Side-chain edits in a minibinder against a TRZ/ATZ family protein

The starting design is a 64-residue minibinder that rests its second helix, its third helix and the loop between them on a TRZ/ATZ family protein from a Clostridiales bacterium. Nothing here was measured; the structures and outcomes are all computed predictions.

Target sequence: MNFSLSKLDTWKYQIKAGDRITLTGTVYTARDAAHLKLCALLDQGEPLPFDLQGTVIYYAGPAGTPPGKIIGSCGPTTSARMSAFVPRFLSLGIGGIIGKGEFPNQVKQAFFQAQVPYFSAVGGAGARIADSIKTLEVVAFPALGCESVKKLYVEKMPVFVAYDLQGNDIYACAKSSL

Starting binder sequence: SREGLSPKELEALEAEERKAADKVHGPEARRKMARKGISNAQADRLKKRVPKFTFMDIYETFFA

Co-folded model of the target and the binder:
Amino acid sequence: MNFSLSKLDTWKYQIKAGDRITLTGTVYTARDAAHLKLCALLDQGEPLPFDLQGTVIYYAGPAGTPPGKIIGSCGPTTSARMSAFVPRFLSLGIGGIIGKGEFPNQVKQAFFQAQVPYFSAVGGAGARIADSIKTLEVVAFPALGCESVKKLYVEKMPVFVAYDLQGNDIYACAKSSL
Amino acid sequence: SREGLSPKELEALEAEERKAADKVHGPEARRKMARKGISNAQADRLKKRVPKFTFMDIYETFFA
Repeated sequence: MNFSLSKLDTWKYQIKAGDRITLTGTVYTARDAAHLKLCALLDQGEPLPFDLQGTVIYYAGPAGTPPGKIIGSCGPTTSARMSAFVPRFLSLGIGGIIGKGEFPNQVKQAFFQAQVPYFSAVGGAGARIADSIKTLEVVAFPALGCESVKKLYVEKMPVFVAYDLQGNDIYACAKSSL
Repeated sequence: SREGLSPKELEALEAEERKAADKVHGPEARRKMARKGISNAQADRLKKRVPKFTFMDIYETFFA
């Protein structure tokens, strides 16, 4: 089922952990260096280069663009590395996160308390994710190159629901099966 | 096209797509999981718990 990110607040309660969905709308790429720079601006009381309210952040730093493509490989980075940033960005009103792998339990609980979903980008699907990207604009920190913040418009970007709004997660299921 | 399919018809189509992907890419996914110490039996048990995942989705999501 394809869901519009502009309507995230209307459908986010319908999704369940383990669902495969597609997302259409605006997504912002940001990983380690971009988060550090955003936090430095926040700490200094400086304005941010884009509005975080309701945004969906994709933990990615896309590789260089091959001939004839908008963007190169666009697979996610490991979300656990971003754990220290998550509570603050949730409190700032972000709408969701797309990443890979589980967070520590305390961070998972922060998603649940904030009623913000966590999505897993489809593994091995870097090219499929890249094909879903229709436009790209660098909106912050261009000197970071691959880690610059990019505003993407995506169509039918494939994801799994990793944490739902009922407190379920896919990683507990995996652990019980090993 | 997926346009005009009922929810049941769409689920059936997606199930067939997963089977096709597993036929093509499943052996590679199982080899990658084996290199991470995950047996075929463990992968099969996990597949039942997350039935909307292909074996490559399982490798990339949980073990890559």

The binder's second helix lies along the target's C-terminal helix and tail, with Gln42, Arg45, Leu46 and Arg49 meeting the stretch from target Cys173 to Leu178. The connecting loop crosses the target's strands, where binder Lys52 pairs with target Asp19 and binder Phe53 lies on target Gly18 and Phe160. From the third helix, Asp57 and Glu60 reach target Arg20 and the Gly123–Gly124 loop respectively, while Phe62 and Phe63 return to the target's C-terminal region.

1. The first mutant is E60D, in the binder's third helix, where Glu60 lies against target Gly123 and Gly124 and hydrogen-bonds to the Gly124 backbone. Its predicted association with the target is disfavored relative to the starting design, which remains the running best. The mutant cannot be placed reliably, so there are no new contacts to read. The shorter acid may fall short of the glycine backbone, a loss that this version of the interface perhaps cannot absorb.

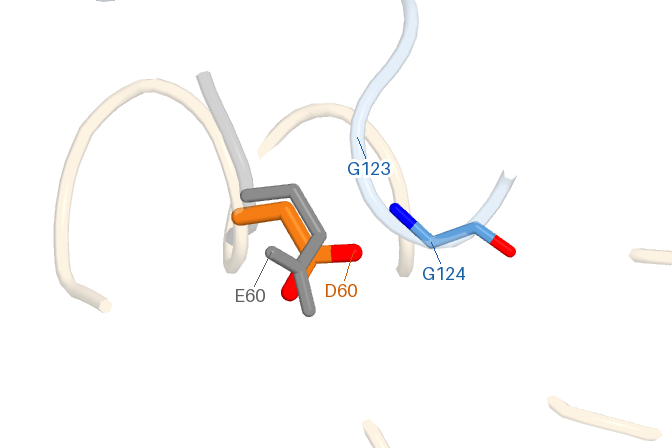
E60D beside target Gly123 and Gly124, with the old side chain in gray, the new one in orange and target residues in blue. In every panel, a dashed line is a polar contact in that particular model; only those that persist from model to model count as bonds in the text.

2. F53I replaces the binder's loop aromatic, which covers target Gly18 and Phe160. The computed verdict is a severely impaired binder, and the edit is dropped. No dependable docking emerges. Isoleucine is still hydrophobic, so I suspect its shape: branching at the beta carbon puts bulk next to the backbone, where this loop may have little room for it.

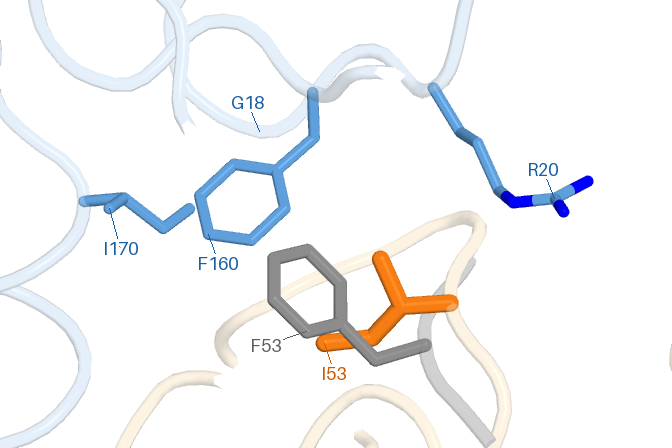
F53I with target Gly18, Arg20, Phe160 and Ile170.

3. D57E lengthens binder Asp57, which forms a salt bridge with target Arg20 and touches target Phe160. Bearing this edit, the binder is predicted to bind more strongly, and it becomes the running best. Glu57 keeps the salt bridge and now leans on target Val122 instead. Binder Lys52 trades its pairing with target Asp19 for packing and a backbone hydrogen bond with target Arg20. In the second helix, Ile38 picks up target Leu178, while Leu46 loses target Ser177 and Arg49 its hydrogen bond to target Ser176. The extra methylene probably lets the charge pair hold while the binder settles a little differently.

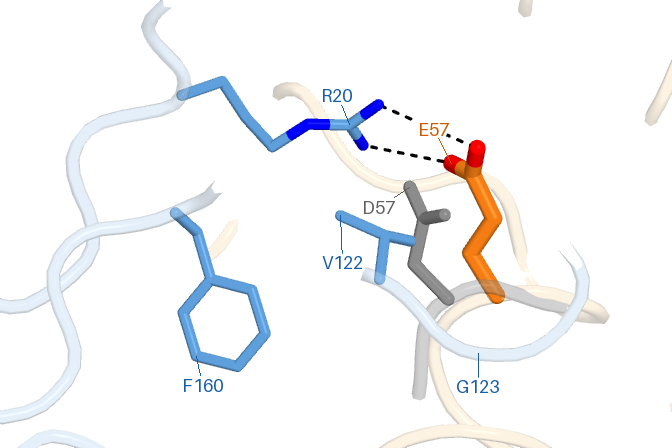
D57E among target Arg20, Val122, Gly123 and Phe160.

4. E57V puts a small hydrophobe in place of that glutamate, which engages target Arg20 and Val122. For modelled binding, the edit is very harmful, and Glu57 stays. The mutant has no well-defined position on the target. Valine has neither the charge nor the reach to pair with the arginine, which suggests that the salt bridge common to aspartate and glutamate is the main contribution here.

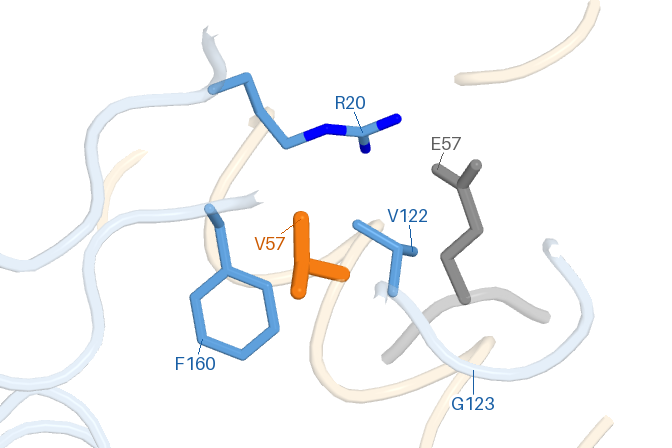
E57V laid onto the earlier design's pose, with target Arg20, Val122, Gly123 and Phe160.

5. F53M changes the binder's loop phenylalanine, which in the running best touches target Arg20, Val122 and Phe160. Predicted affinity improves, and D57E/F53M goes forward. Of those three partners Met53 keeps only Phe160, which binder Glu57 now touches too. Binder Arg49 regains its hydrogen bond to target Ser176, while binder Val50 and Lys52 let go of target Ile170 and Arg20. These exchanges do not clearly explain the gain, though a flexible, unbranched hydrophobe may fit against the strands more easily than a rigid ring.

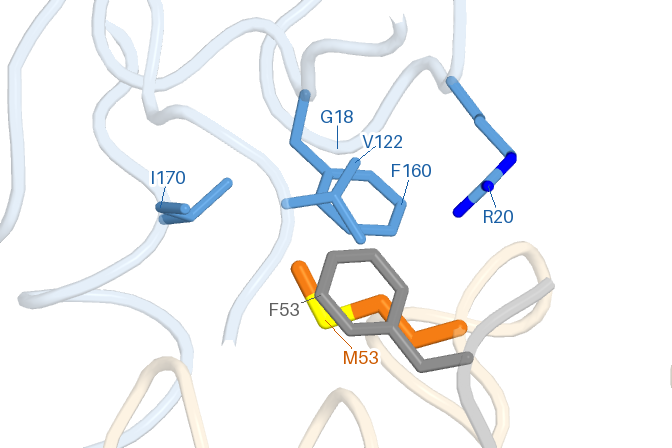
F53M with target Gly18, Arg20, Val122, Phe160 and Ile170.

6. M53V shortens the side chain resting on target Phe160. For this mutant, the modelled association is strongly disfavored relative to the running best, so methionine is retained. The placement is too uncertain to assign contacts. Valine and isoleucine have now fared alike at this position, which strengthens the suspicion that the loop dislikes beta branching.

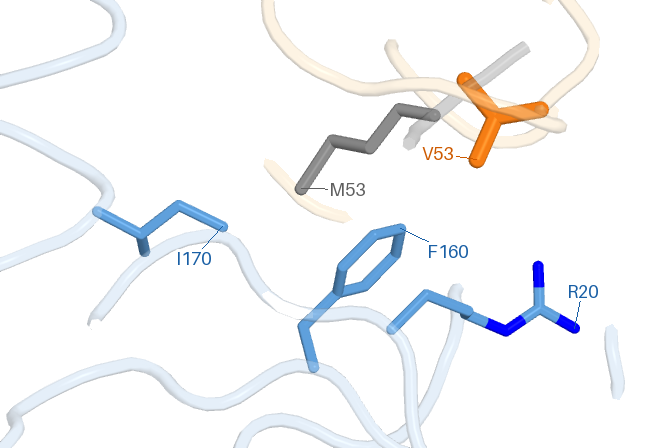
M53V near target Arg20, Phe160 and Ile170.

7. E60R reverses the charge of binder Glu60, which at this stage simply lies against target Gly123 and Gly124. The prediction is an impaired binder, and glutamate is kept. Arg60 touches the same two glycines, so the contacts do not account for the difference.

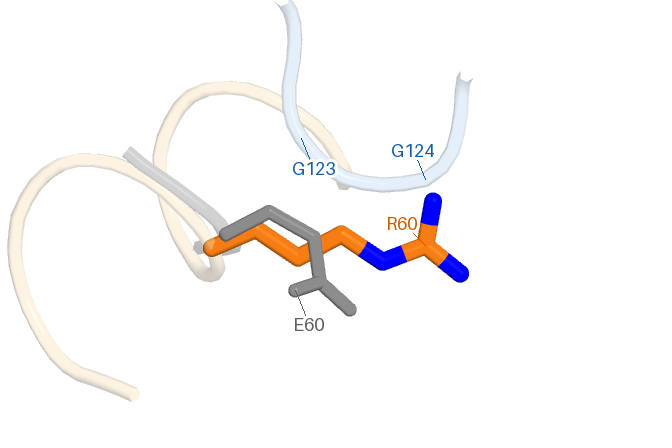
E60R beside target Gly123 and Gly124.

8. F62Y adds a hydroxyl to Phe62 of the binder's third helix, whose ring sits on target Ile170, Tyr171 and Ala174. With this edit the binder is expected to bind far less strongly, and the running best stands. Tyr62 still meets target Tyr171 and Ala174, but its contact with Ile170 becomes a hydrogen bond to the backbone. Binder Glu60 gains target Val122, and binder Ile38 loses target Leu178. My reading is that burying a hydroxyl on this nonpolar helical face costs much more in desolvation and fit than the hydrogen bond repays.

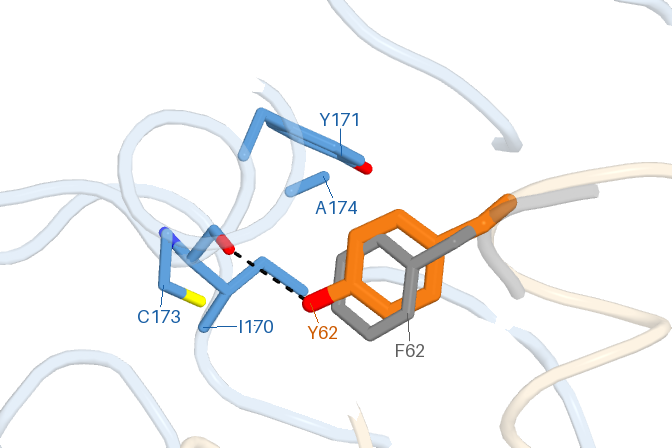
F62Y against target Ile170, Tyr171, Cys173 and Ala174.

9. L46W enlarges Leu46, which projects from the binder's second helix onto target Ala174. The edit is highly detrimental to predicted binding and is not kept. No trustworthy arrangement of the complex is found. The target's small alanine presumably lets the two helices approach closely, and an indole could wedge them apart.

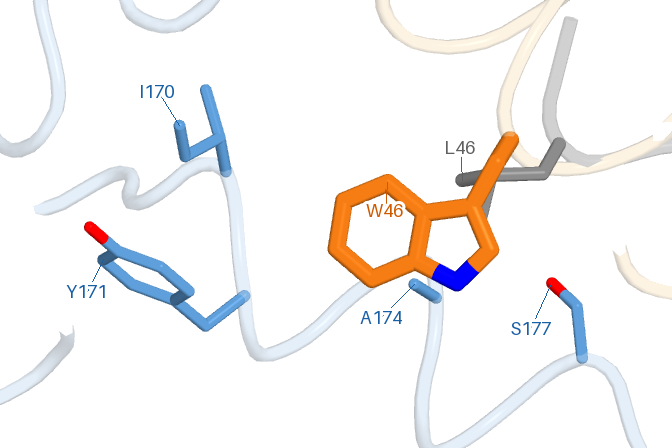
L46W with target Ile170, Tyr171, Ala174 and Ser177.

10. V50F enlarges binder Val50, a loop residue with no consistent target contact in the running best. Computed affinity rises, making V50F/F53M/D57E the running best. Phe50 spreads over target Ile170, Cys173 and Ala174. Binder Leu46 now reaches target Leu178 as binder Phe63 slips away from it, and binder Lys52 recovers its backbone hydrogen bond to target Arg20. The ring appears to cover nonpolar surface that valine could hardly reach, extending the patch already held by binder Leu46 and Phe62.

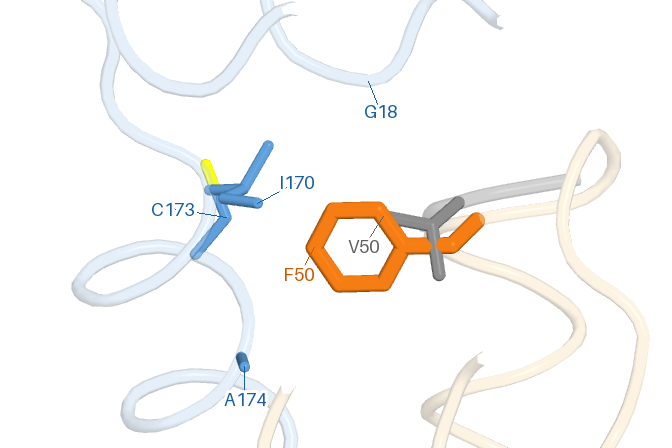
V50F with target Gly18, Ile170, Cys173 and Ala174.

11. A41E introduces an acid at Ala41 in the binder's second helix, a residue with no persistent partner on the target. The predicted association is on par with the running best, and the edit is not carried forward. Glu41 finds no partner either, so the position probably lies outside the interface.

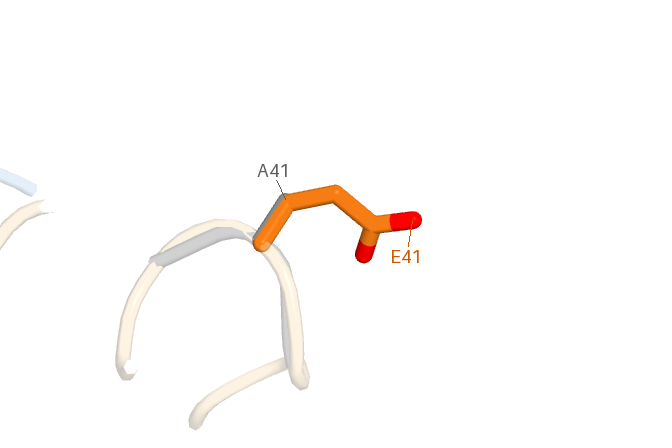
A41E, with no target residue close enough to be drawn.

12. E60D is now made in the Phe50 background, where binder Glu60 touches only target Gly123. The computed verdict is a roughly equivalent binder, and Glu60 stays. Asp60 holds the same contact. The edit that hurt the starting design may be tolerated because there is no backbone hydrogen bond left to lose, or because the rest of the interface is better anchored.

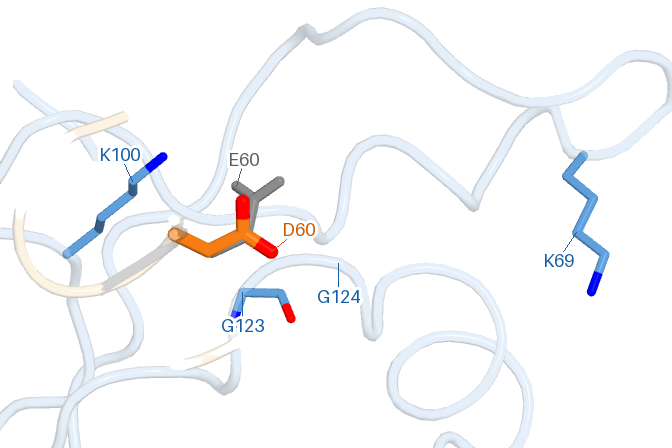
E60D with target Lys69, Lys100, Gly123 and Gly124.

13. E60R likewise revisits the glutamate beside target Gly123. Carrying arginine, the binder is predicted to bind with about the same strength, leaving the running best unchanged. Arg60 touches both target Gly123 and Gly124. With either charge accepted, position 60 seems to matter less in this background than it did earlier.

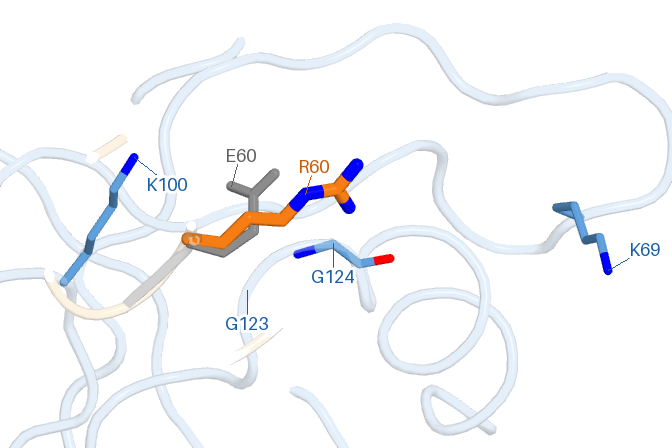
E60R with target Lys69, Lys100, Gly123 and Gly124.

14. F63E puts an acid near the end of the binder's third helix, where Phe63 only grazes target Leu178. For predicted binding the edit is harmful, and phenylalanine is retained. Yet Glu63 forms a salt bridge with target Lys100, and binder Glu60 regains its hydrogen bond to the target Gly124 backbone, so the contacts alone do not explain the loss. Such polar pairs may gain little in competition with water, and the ring may help shelter the neighboring hydrophobic patch.

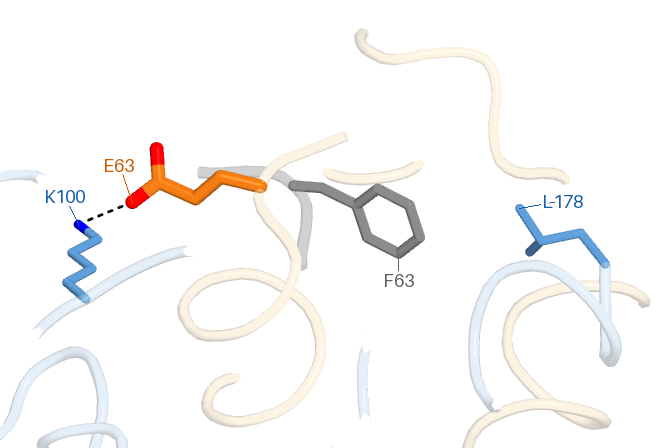
F63E with target Lys100 and Leu178.

15. M53G removes the binder side chain that lies on target Phe160. Modelled affinity declines from the running best, and Met53 stays. Gly53 only brushes target Arg20 and Phe160. Around it, binder Phe50 reaches target Gly18, binder Lys52 settles against target Arg20, and binder Thr61 replaces Glu57 on target Phe160. The neighbors seem to compensate only partly for the missing side chain. Glycine costs less than valine or isoleucine did, which fits a penalty for branching, although the backgrounds differ.

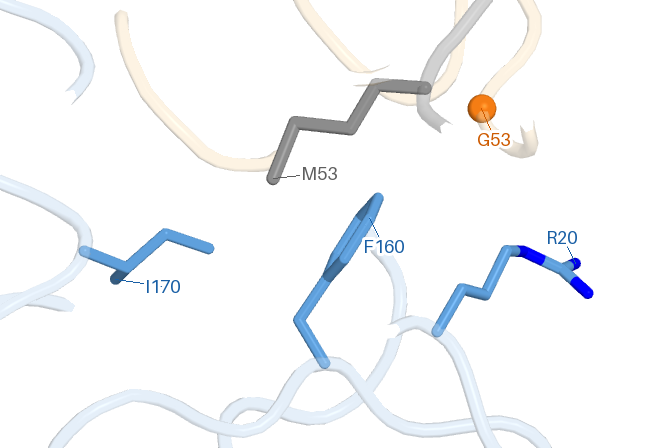
M53G near target Arg20, Phe160 and Ile170.

The best design overall is V50F/F53M/D57E, which is predicted to bind far better than the start and has a confidently modelled interface.

Final binder sequence: SREGLSPKELEALEAEERKAADKVHGPEARRKMARKGISNAQADRLKKRFPKMTFMEIYETFFA

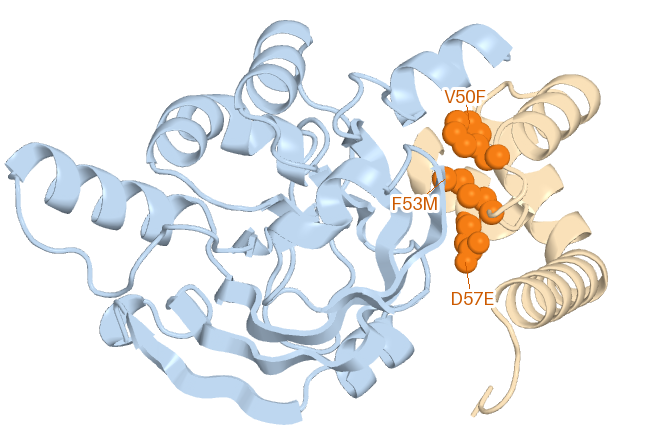
The final complex, with the target in pale blue, the binder in pale orange and the side chains changed by V50F/F53M/D57E as orange spheres.

The predictions favor a binder that covers two areas of this target. On the target's C-terminal helix, around Ile170 and Ala174, they favor well-fitted nonpolar side chains: leucine at binder position 46 and phenylalanines at 50 and 62. On the target's strands, they favor an acid at binder position 57 to pair with target Arg20, glutamate more than aspartate, and a flexible hydrophobe, methionine, at binder position 53 over target Phe160.

They disfavor tryptophan at binder position 46, a beta-branched residue or glycine at 53, valine at 57, a ring hydroxyl at 62 and glutamate at 63. Position 41 accepts an acid, and position 60 accepts either charge in the final background, though glutamate was preferred earlier. At positions 62 and 63, a new hydrogen bond or salt bridge does not make up in predicted binding for giving up phenylalanine.